User: Which surface of the ESAT-6-like protein from Mycobacteriaceae does this 80-residue minibinder cover?

Target: MAELQVEPSELVAVSHELATVADGLRTGIASLDNDVSGLIGTGWTGTAASAYAGVWKEWHEGAAQVAAGLTRMSALLNDAAAHYTNTDSAGAGHISGSGL

Starting binder: SEVEEKFRKLYEEVAERFGLKNSPVLRRIISFADKLERVVDEESNRRVFQFLGLYLLVEAVKRGADPDEAAEYLEEFREV

In silico complex, binder last:
């Protein structure tokens, strides 16, 4: 039957992609924090400063929460990949020939 | 998705207005948005897409854009 099965290497690949996205987001957040501090200190005043402040907490925290969630999901996918490897591969070669 | 496409149009509009059309920053933002859409739900995507819009606007101001003109786009990003 040609039903698609999840290969552990596909879970690892997706896990790596999520970790890469999370790391990129954290880097962007740190870079923006740095840039914003510099700009506010040099002359962002009045209407622009007020507009920026109105969104900063929500958008910055939202991005940080997404980065944390991606890191958590990446870890869960690695754990799932290890489970399938140990269960299916152990049935084929590691522990299942001896009993996991 | 419809949400990502609306943000992409705004990123490109901002880039055109402030001279970032050929910028590596715009390309990185768009590439990152594409990657994100594959792995995150729509509400979480919106939060990050708004953050990416903010990142692009700050880059424009660093390159000499008028902060008041750039700030006009904050409400547009909020309303997507």
């Amino acid at each position: 039957m040609a039903e698609l099965q999840v290969e552990p290497s596909e879970l690892v690949a997706v896990s790596h992609e999520l970790a890469t996205v999370a790391d990129g987001l954290r880097t962007g957040i740190a870079s923006l924090d740095n840039d914003v501090s510099g700009l506010i200190g040099t002359g962002w005043t009045g209407t622009a400063a007020s507009a920026y402040a109105g969104v900063w907490k929500e958008w910055h925290e939202g991005a940080a929460q997404v980065a944390a969630g991606l890191t958590r999901m990446s870890a869960l996918l690695n754990d799932a990949a290890a489970h399938y490897t140990n269960t299916d591969s152990a049935g084929a070669g590691h522990i299942s020939g001896s009993g996991l | 998705s419809e949400v990502e496409e609306k943000f992409r149009k705004l990123y490109e509009e901002v880039a055109e207005r402030f001279g970032l059309k050929n910028s590596p920053v715009l390309r990185r933002i768009i590439s990152f948005a594409d990657k994100l859409e594959r792995v995150v739900d729509e509400e979480s995507n919106r939060r990050v897409f708004q953050f990416l819009g903010l990142y692009l606007l700050v880059e424009a101001v660093k390159r000499g854009a008028d902060p008041d003109e750039a700030a006009e786009y904050l409400e547009e990003f909020r309303e997507v």

Reply: It covers a largely nonpolar helical face, including target L25, L32, Y52, W56 and W59, with acidic E17, D35 and E58 alongside. All structures and binding effects here are computed, and none is experimentally tested. Each design is compared with the parent sequence, the best so far.

User: Is L54Y bad news for binding?

Reply: No, the prediction is neutral. In binder helix 3, tyrosine keeps leucine's contacts with target L32, Y52, W56 and W59, adding V55 and a hydrogen bond to Y52's backbone. Polar contacts lost elsewhere may offset this. Leucine stays.

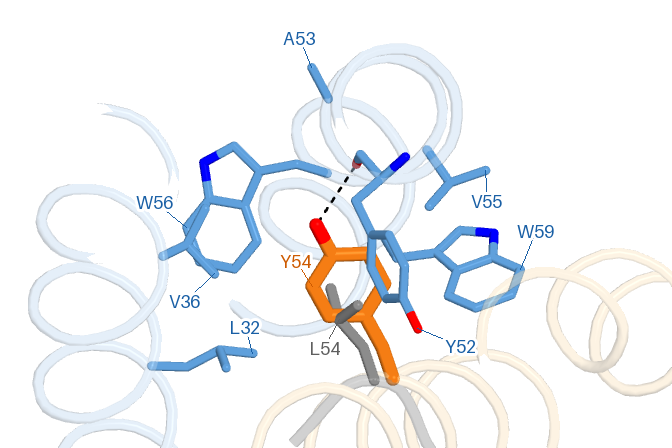
L54Y near target L32, Y52, W56 and W59, with the old side chain gray, the new one orange and target residues blue. Here and below, any dashes link polar atoms that lie close in one sampled model; only those that persist from model to model count as bonds in the text.

User: The F77M design and the parent sequence bind about equally. True or false?

Reply: True, as modeled. Methionine in binder helix 4 rests against target W59 as phenylalanine does, so a ring seems unnecessary. The substitution is not kept.

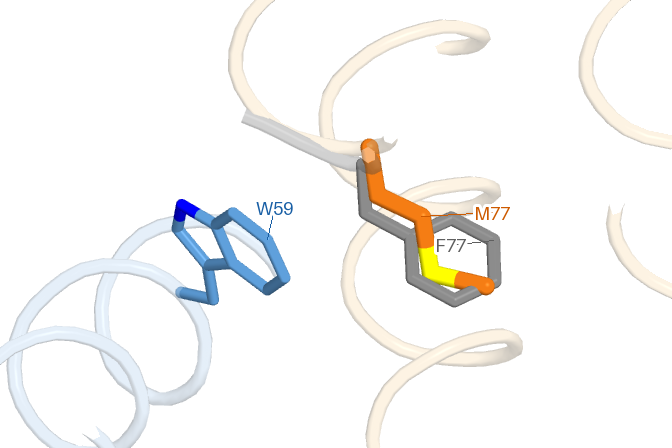
F77M beside target W59.

User: Does F77K weaken the interaction?

Reply: Yes, the predicted interaction weakens, so phenylalanine stays. Lysine only grazes target W59, and contacts elsewhere shift. Since methionine is tolerated, this position probably prefers a nonpolar side chain.

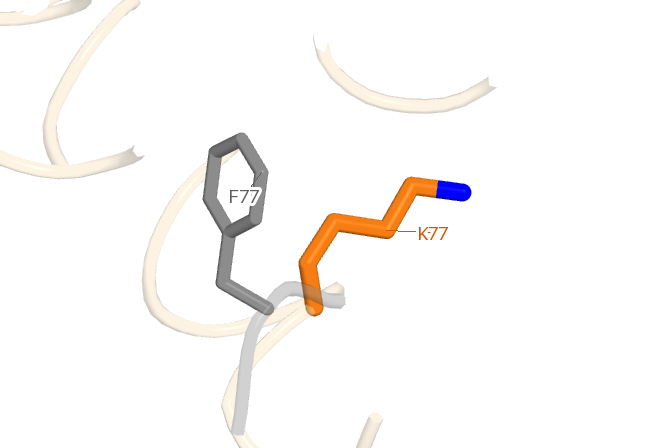
F77K, with the old binder laid onto the new pose.

User: Would E59N+R78Q strengthen the binder's grip?

Reply: No, computed binding stays roughly level, and neither is kept. E59N removes a like charge near target D35, while R78Q gives up a salt bridge to target E58 but still touches W59. The relief and the loss may cancel.

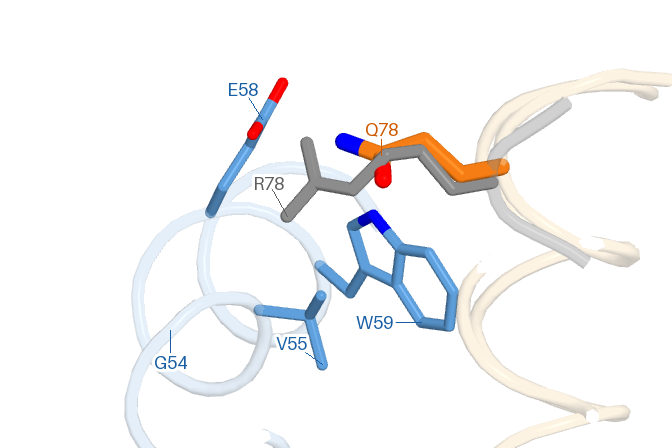
R78Q near target V55, E58 and W59.

User: Does F32N+K35N reduce affinity?

Reply: Yes, predicted affinity falls, and the pair is dropped. In binder helix 2, F32 covers target V21, G24 and L25, while K35 only skims the target. Neither asparagine holds a contact. Losing the ring's nonpolar cover is a plausible cause, though not isolated here.

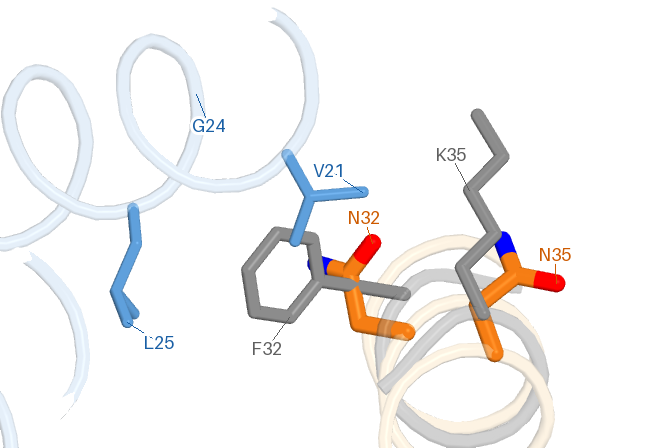
F32N+K35N near target V21, G24 and L25.

User: Does the Q50R design bind less or more avidly than the parent sequence?

Reply: More avidly, by prediction, so it becomes the parent sequence. Arginine in binder helix 3 lies against target W59 without glutamine's hydrogen bond. Its positive charge may suit the tryptophan ring, but the contacts alone don't explain the gain.

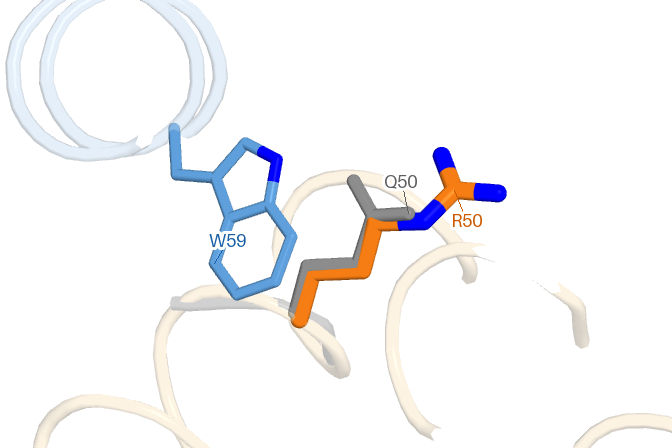
Q50R beside target W59.

User: Is R50N+D68F bad news for binding?

Reply: Yes, predicted binding suffers greatly, and neither is kept. Asparagine still touches target W59 but lacks arginine's reach and charge. In binder helix 4, D68F trades a hydrogen bond to target A48's backbone for nonpolar contact. Either could be responsible.

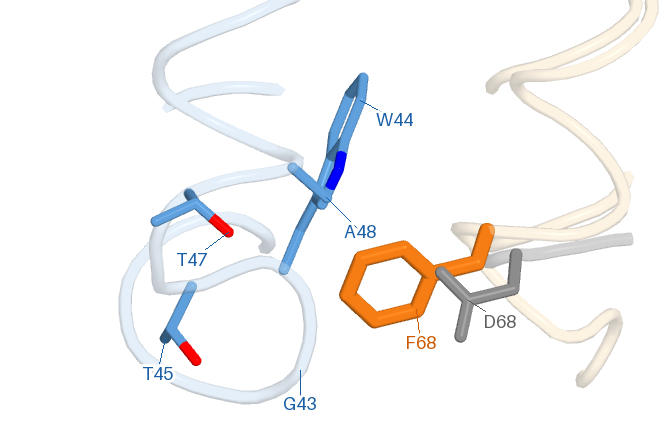
D68F near target W44, T45, T47 and A48.

User: F32Y leaves binding about equal. True or false?

Reply: False; it is predicted to bind worse, so phenylalanine stays. Tyrosine hydrogen-bonds to target V21's backbone and still meets L25, but no longer nestles against V21 and G24. That bond apparently cannot replace a close nonpolar fit.

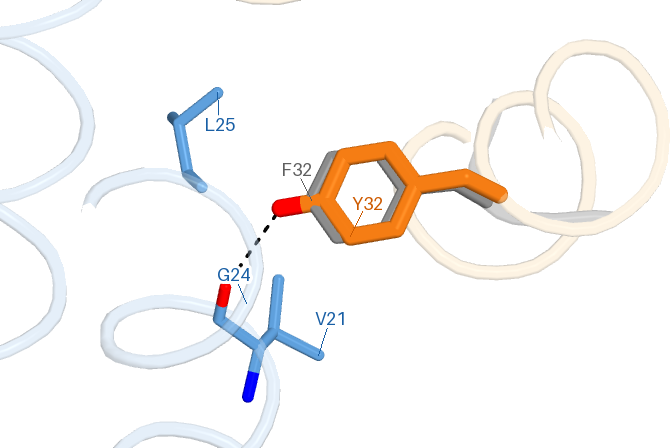
F32Y beside target V21, G24 and L25.

User: Does V48A weaken the interaction?

Reply: No, the modeled interaction is essentially unaffected. Alanine in binder helix 3 loses valine's contacts with target L25 and V66. Binder L36 and Y55 gain contacts with target V21 and G28, respectively, perhaps compensating. Valine stays.

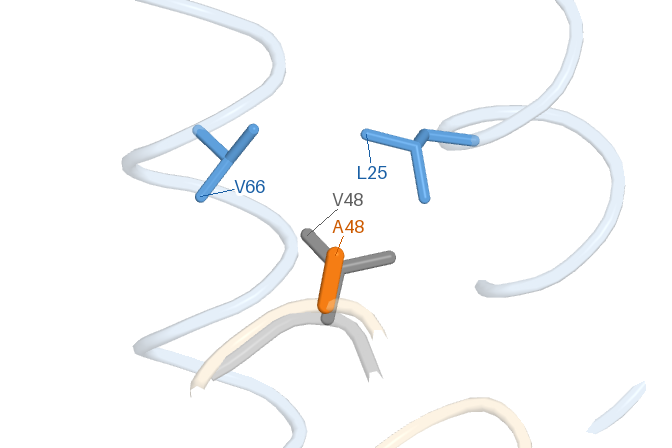
V48A near target L25 and V66.

User: Would S44T+A71W strengthen the grip?

Reply: No, the predicted grip is far weaker, and both are dropped. Threonine keeps serine's contact with target V66. In binder helix 4, tryptophan meets target A51 and V55, where alanine meets A48 and Y52, and binder D68 loses its hydrogen bond. The bulk may displace the helix, though neither substitution is tried alone.

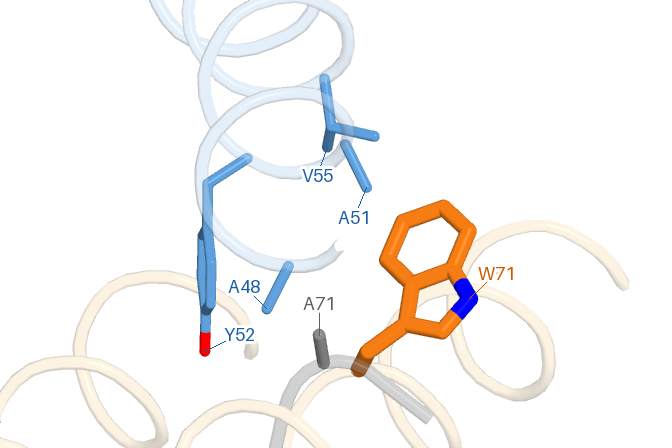
A71W near target A48, A51, Y52 and V55.

User: Does L54P+D68I reduce affinity?

Reply: Yes, expected affinity drops sharply, so neither is kept. The design has no reliable modeled placement, leaving its contacts unknown. Proline may distort binder helix 3 where leucine meets the target's aromatic residues, and isoleucine cannot make aspartate's hydrogen bond to target A48.

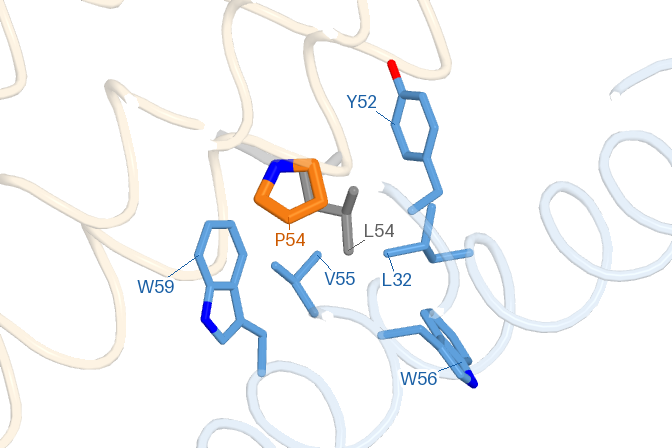
L54P laid onto the earlier design's pose, near target L32, Y52, W56 and W59.

User: Does the Y55K design bind less or more avidly?

Reply: More avidly, as computed, and Y55K joins Q50R in the parent sequence. In binder helix 3, tyrosine's contact with target L32 gives way to lysine's hydrogen bond with target S31. A positive charge may also suit nearby target D35.

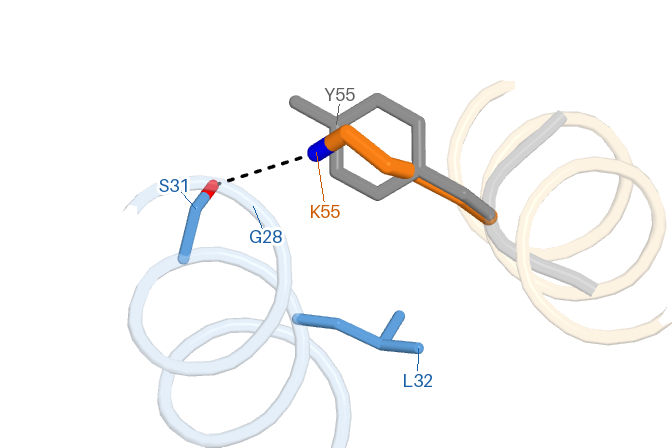
Y55K near target G28, S31 and L32.

User: Is F32I+R50Q bad news for binding?

Reply: Yes, modeled binding suffers badly, and the pair is dropped. Isoleucine loses target V21 and G24 and scarcely reaches L25. Glutamine regains its hydrogen bond to target W59 but undoes an earlier gain. Both probably contribute.

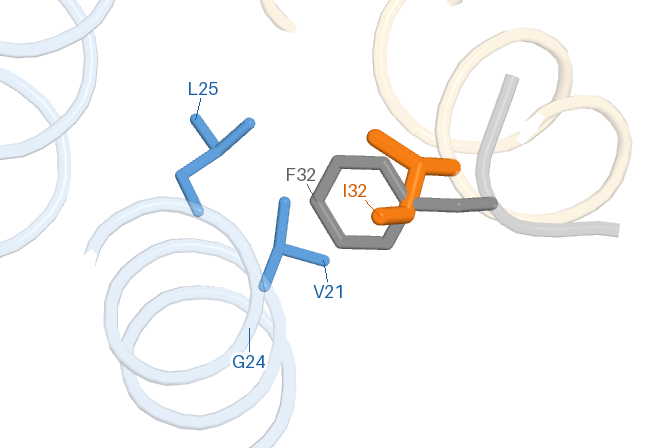
F32I near target V21, G24 and L25.

User: The R78F design binds about as well as the parent sequence. True or false?

Reply: False; predicted binding is worse, so arginine stays in binder helix 4. Phenylalanine keeps contact with target W59 but loses the salt bridge to E58. The neutral E59N+R78Q design loses it too, so either E59N compensates there or this position prefers a polar side chain.

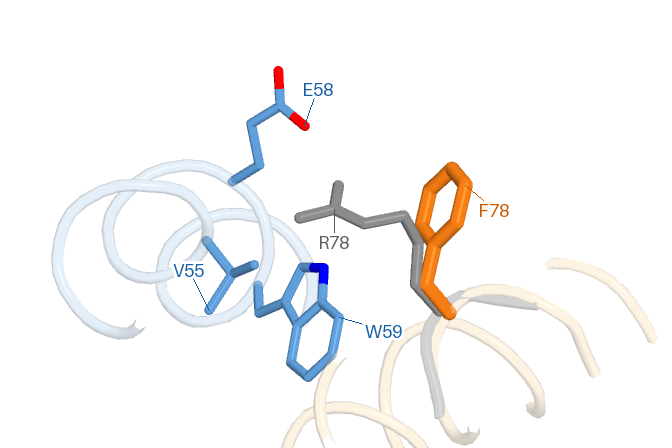
R78F near target V55, E58 and W59.

User: Does F51L+V61I weaken the interaction?

Reply: No, the predicted interaction tightens, and both helix 3 substitutions enter the parent sequence. Leucine gives up target L25 and G28, keeps I29, L32 and A63, and gains W56, W59 and H60. Isoleucine adds target Y52 to valine's L39 and W44. Binder K55 also forms a salt bridge with target D35. Better nonpolar fit seems likely, but the credit cannot be divided.

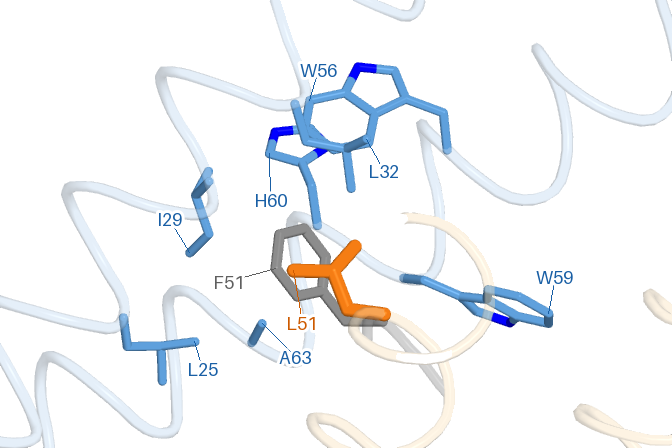
F51L among target L25, I29, L32, W56, W59, H60 and A63.

User: Would F32Q+K35R strengthen the grip?

Reply: No, the computed grip weakens, and neither is kept. Glutamine only brushes target G24, and arginine, replacing a lysine with no steady contact, just reaches target E17, T20 and V21. Such light contacts apparently cannot replace the ring.

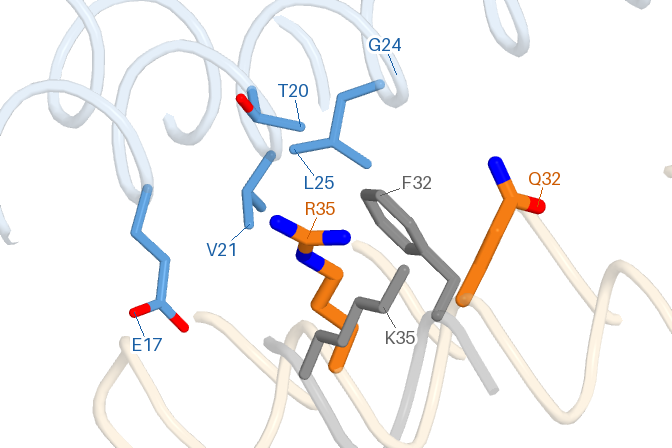
F32Q+K35R near target E17, T20, V21, G24 and L25.

User: Does L36M+R47L reduce affinity?

Reply: Yes, predicted affinity decreases, so both are dropped. Methionine in binder helix 2 meets target V21 more fully. In helix 3, R47L keeps target G62 but loses V66 and a hydrogen bond to Q65. Those losses may matter, though the pair doesn't isolate them.

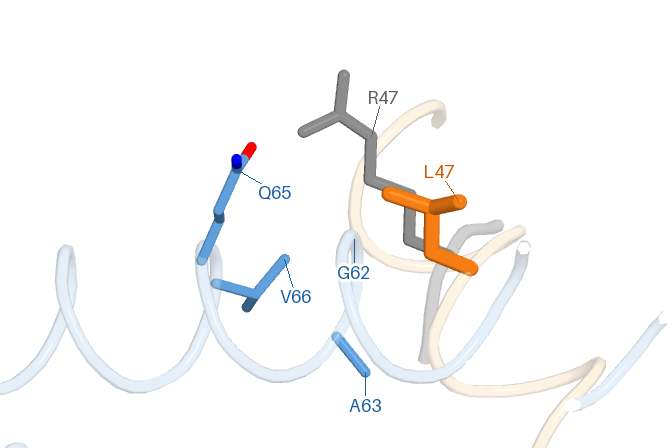
R47L near target G62, A63, Q65 and V66.

User: Does the L51M design bind less or more avidly?

Reply: About equally, by prediction, so leucine stays. Methionine keeps target I29, W56 and A63, trading L32, W59 and H60 for L25. This pocket seems to accept either nonpolar shape.

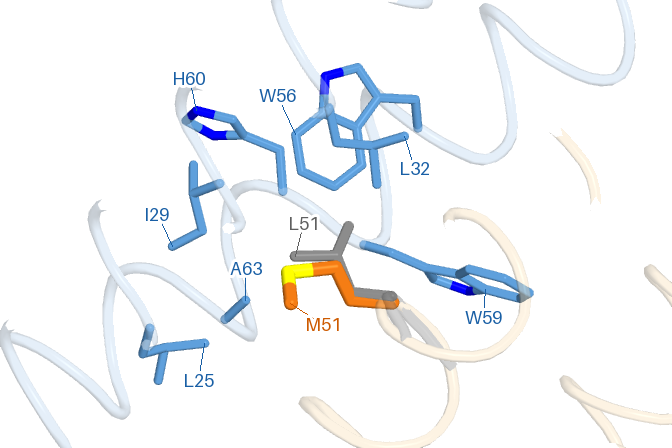
L51M among target L25, I29, L32, W56, W59, H60 and A63.

User: Which design is best overall?

Reply: The one carrying Q50R+F51L+Y55K+V61I, which has a confidently modeled interface and is predicted to bind far better than the start.

Its sequence: SEVEEKFRKLYEEVAERFGLKNSPVLRRIISFADKLERVVDEESNRRVFRLLGLKLLVEAIKRGADPDEAAEYLEEFREV

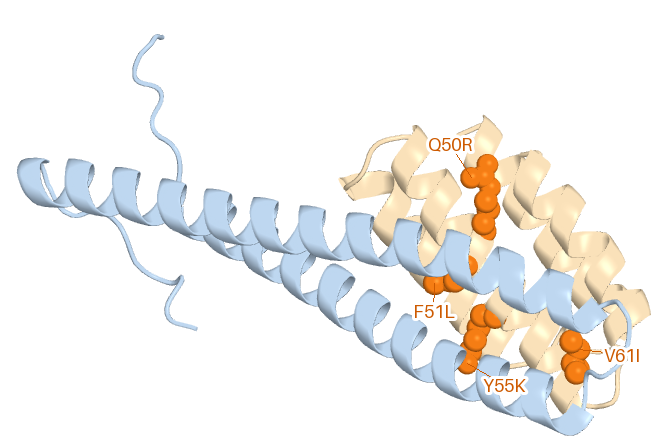
The whole final complex, with the target pale blue, the binder pale orange and side chains that differ from the start as orange spheres.

User: What does this target want from a binder?

Reply: The predictions favor a nonpolar ridge on binder helix 3, with leucine or methionine at 51, leucine or tyrosine at 54 and isoleucine at 61, facing target L32, W44, Y52, W56 and W59. On either side, they favor binder F32 over target V21, G24 and L25, and phenylalanine or methionine at binder 77 against target W59.

Around that core they favor positive side chains: binder R50 against target W59, and binder K55, alongside K62, at target D35. Binder R47 and R78 supply polar links to target Q65 and E58.

They disfavor lysine at binder 77, phenylalanine at 78 and every design that replaces F32, even with tyrosine. With less certainty, because the substitutions come in pairs, they also argue against proline at binder 54, bulk at 71, and nonpolar replacements for the hydrogen-bonding R47 and D68.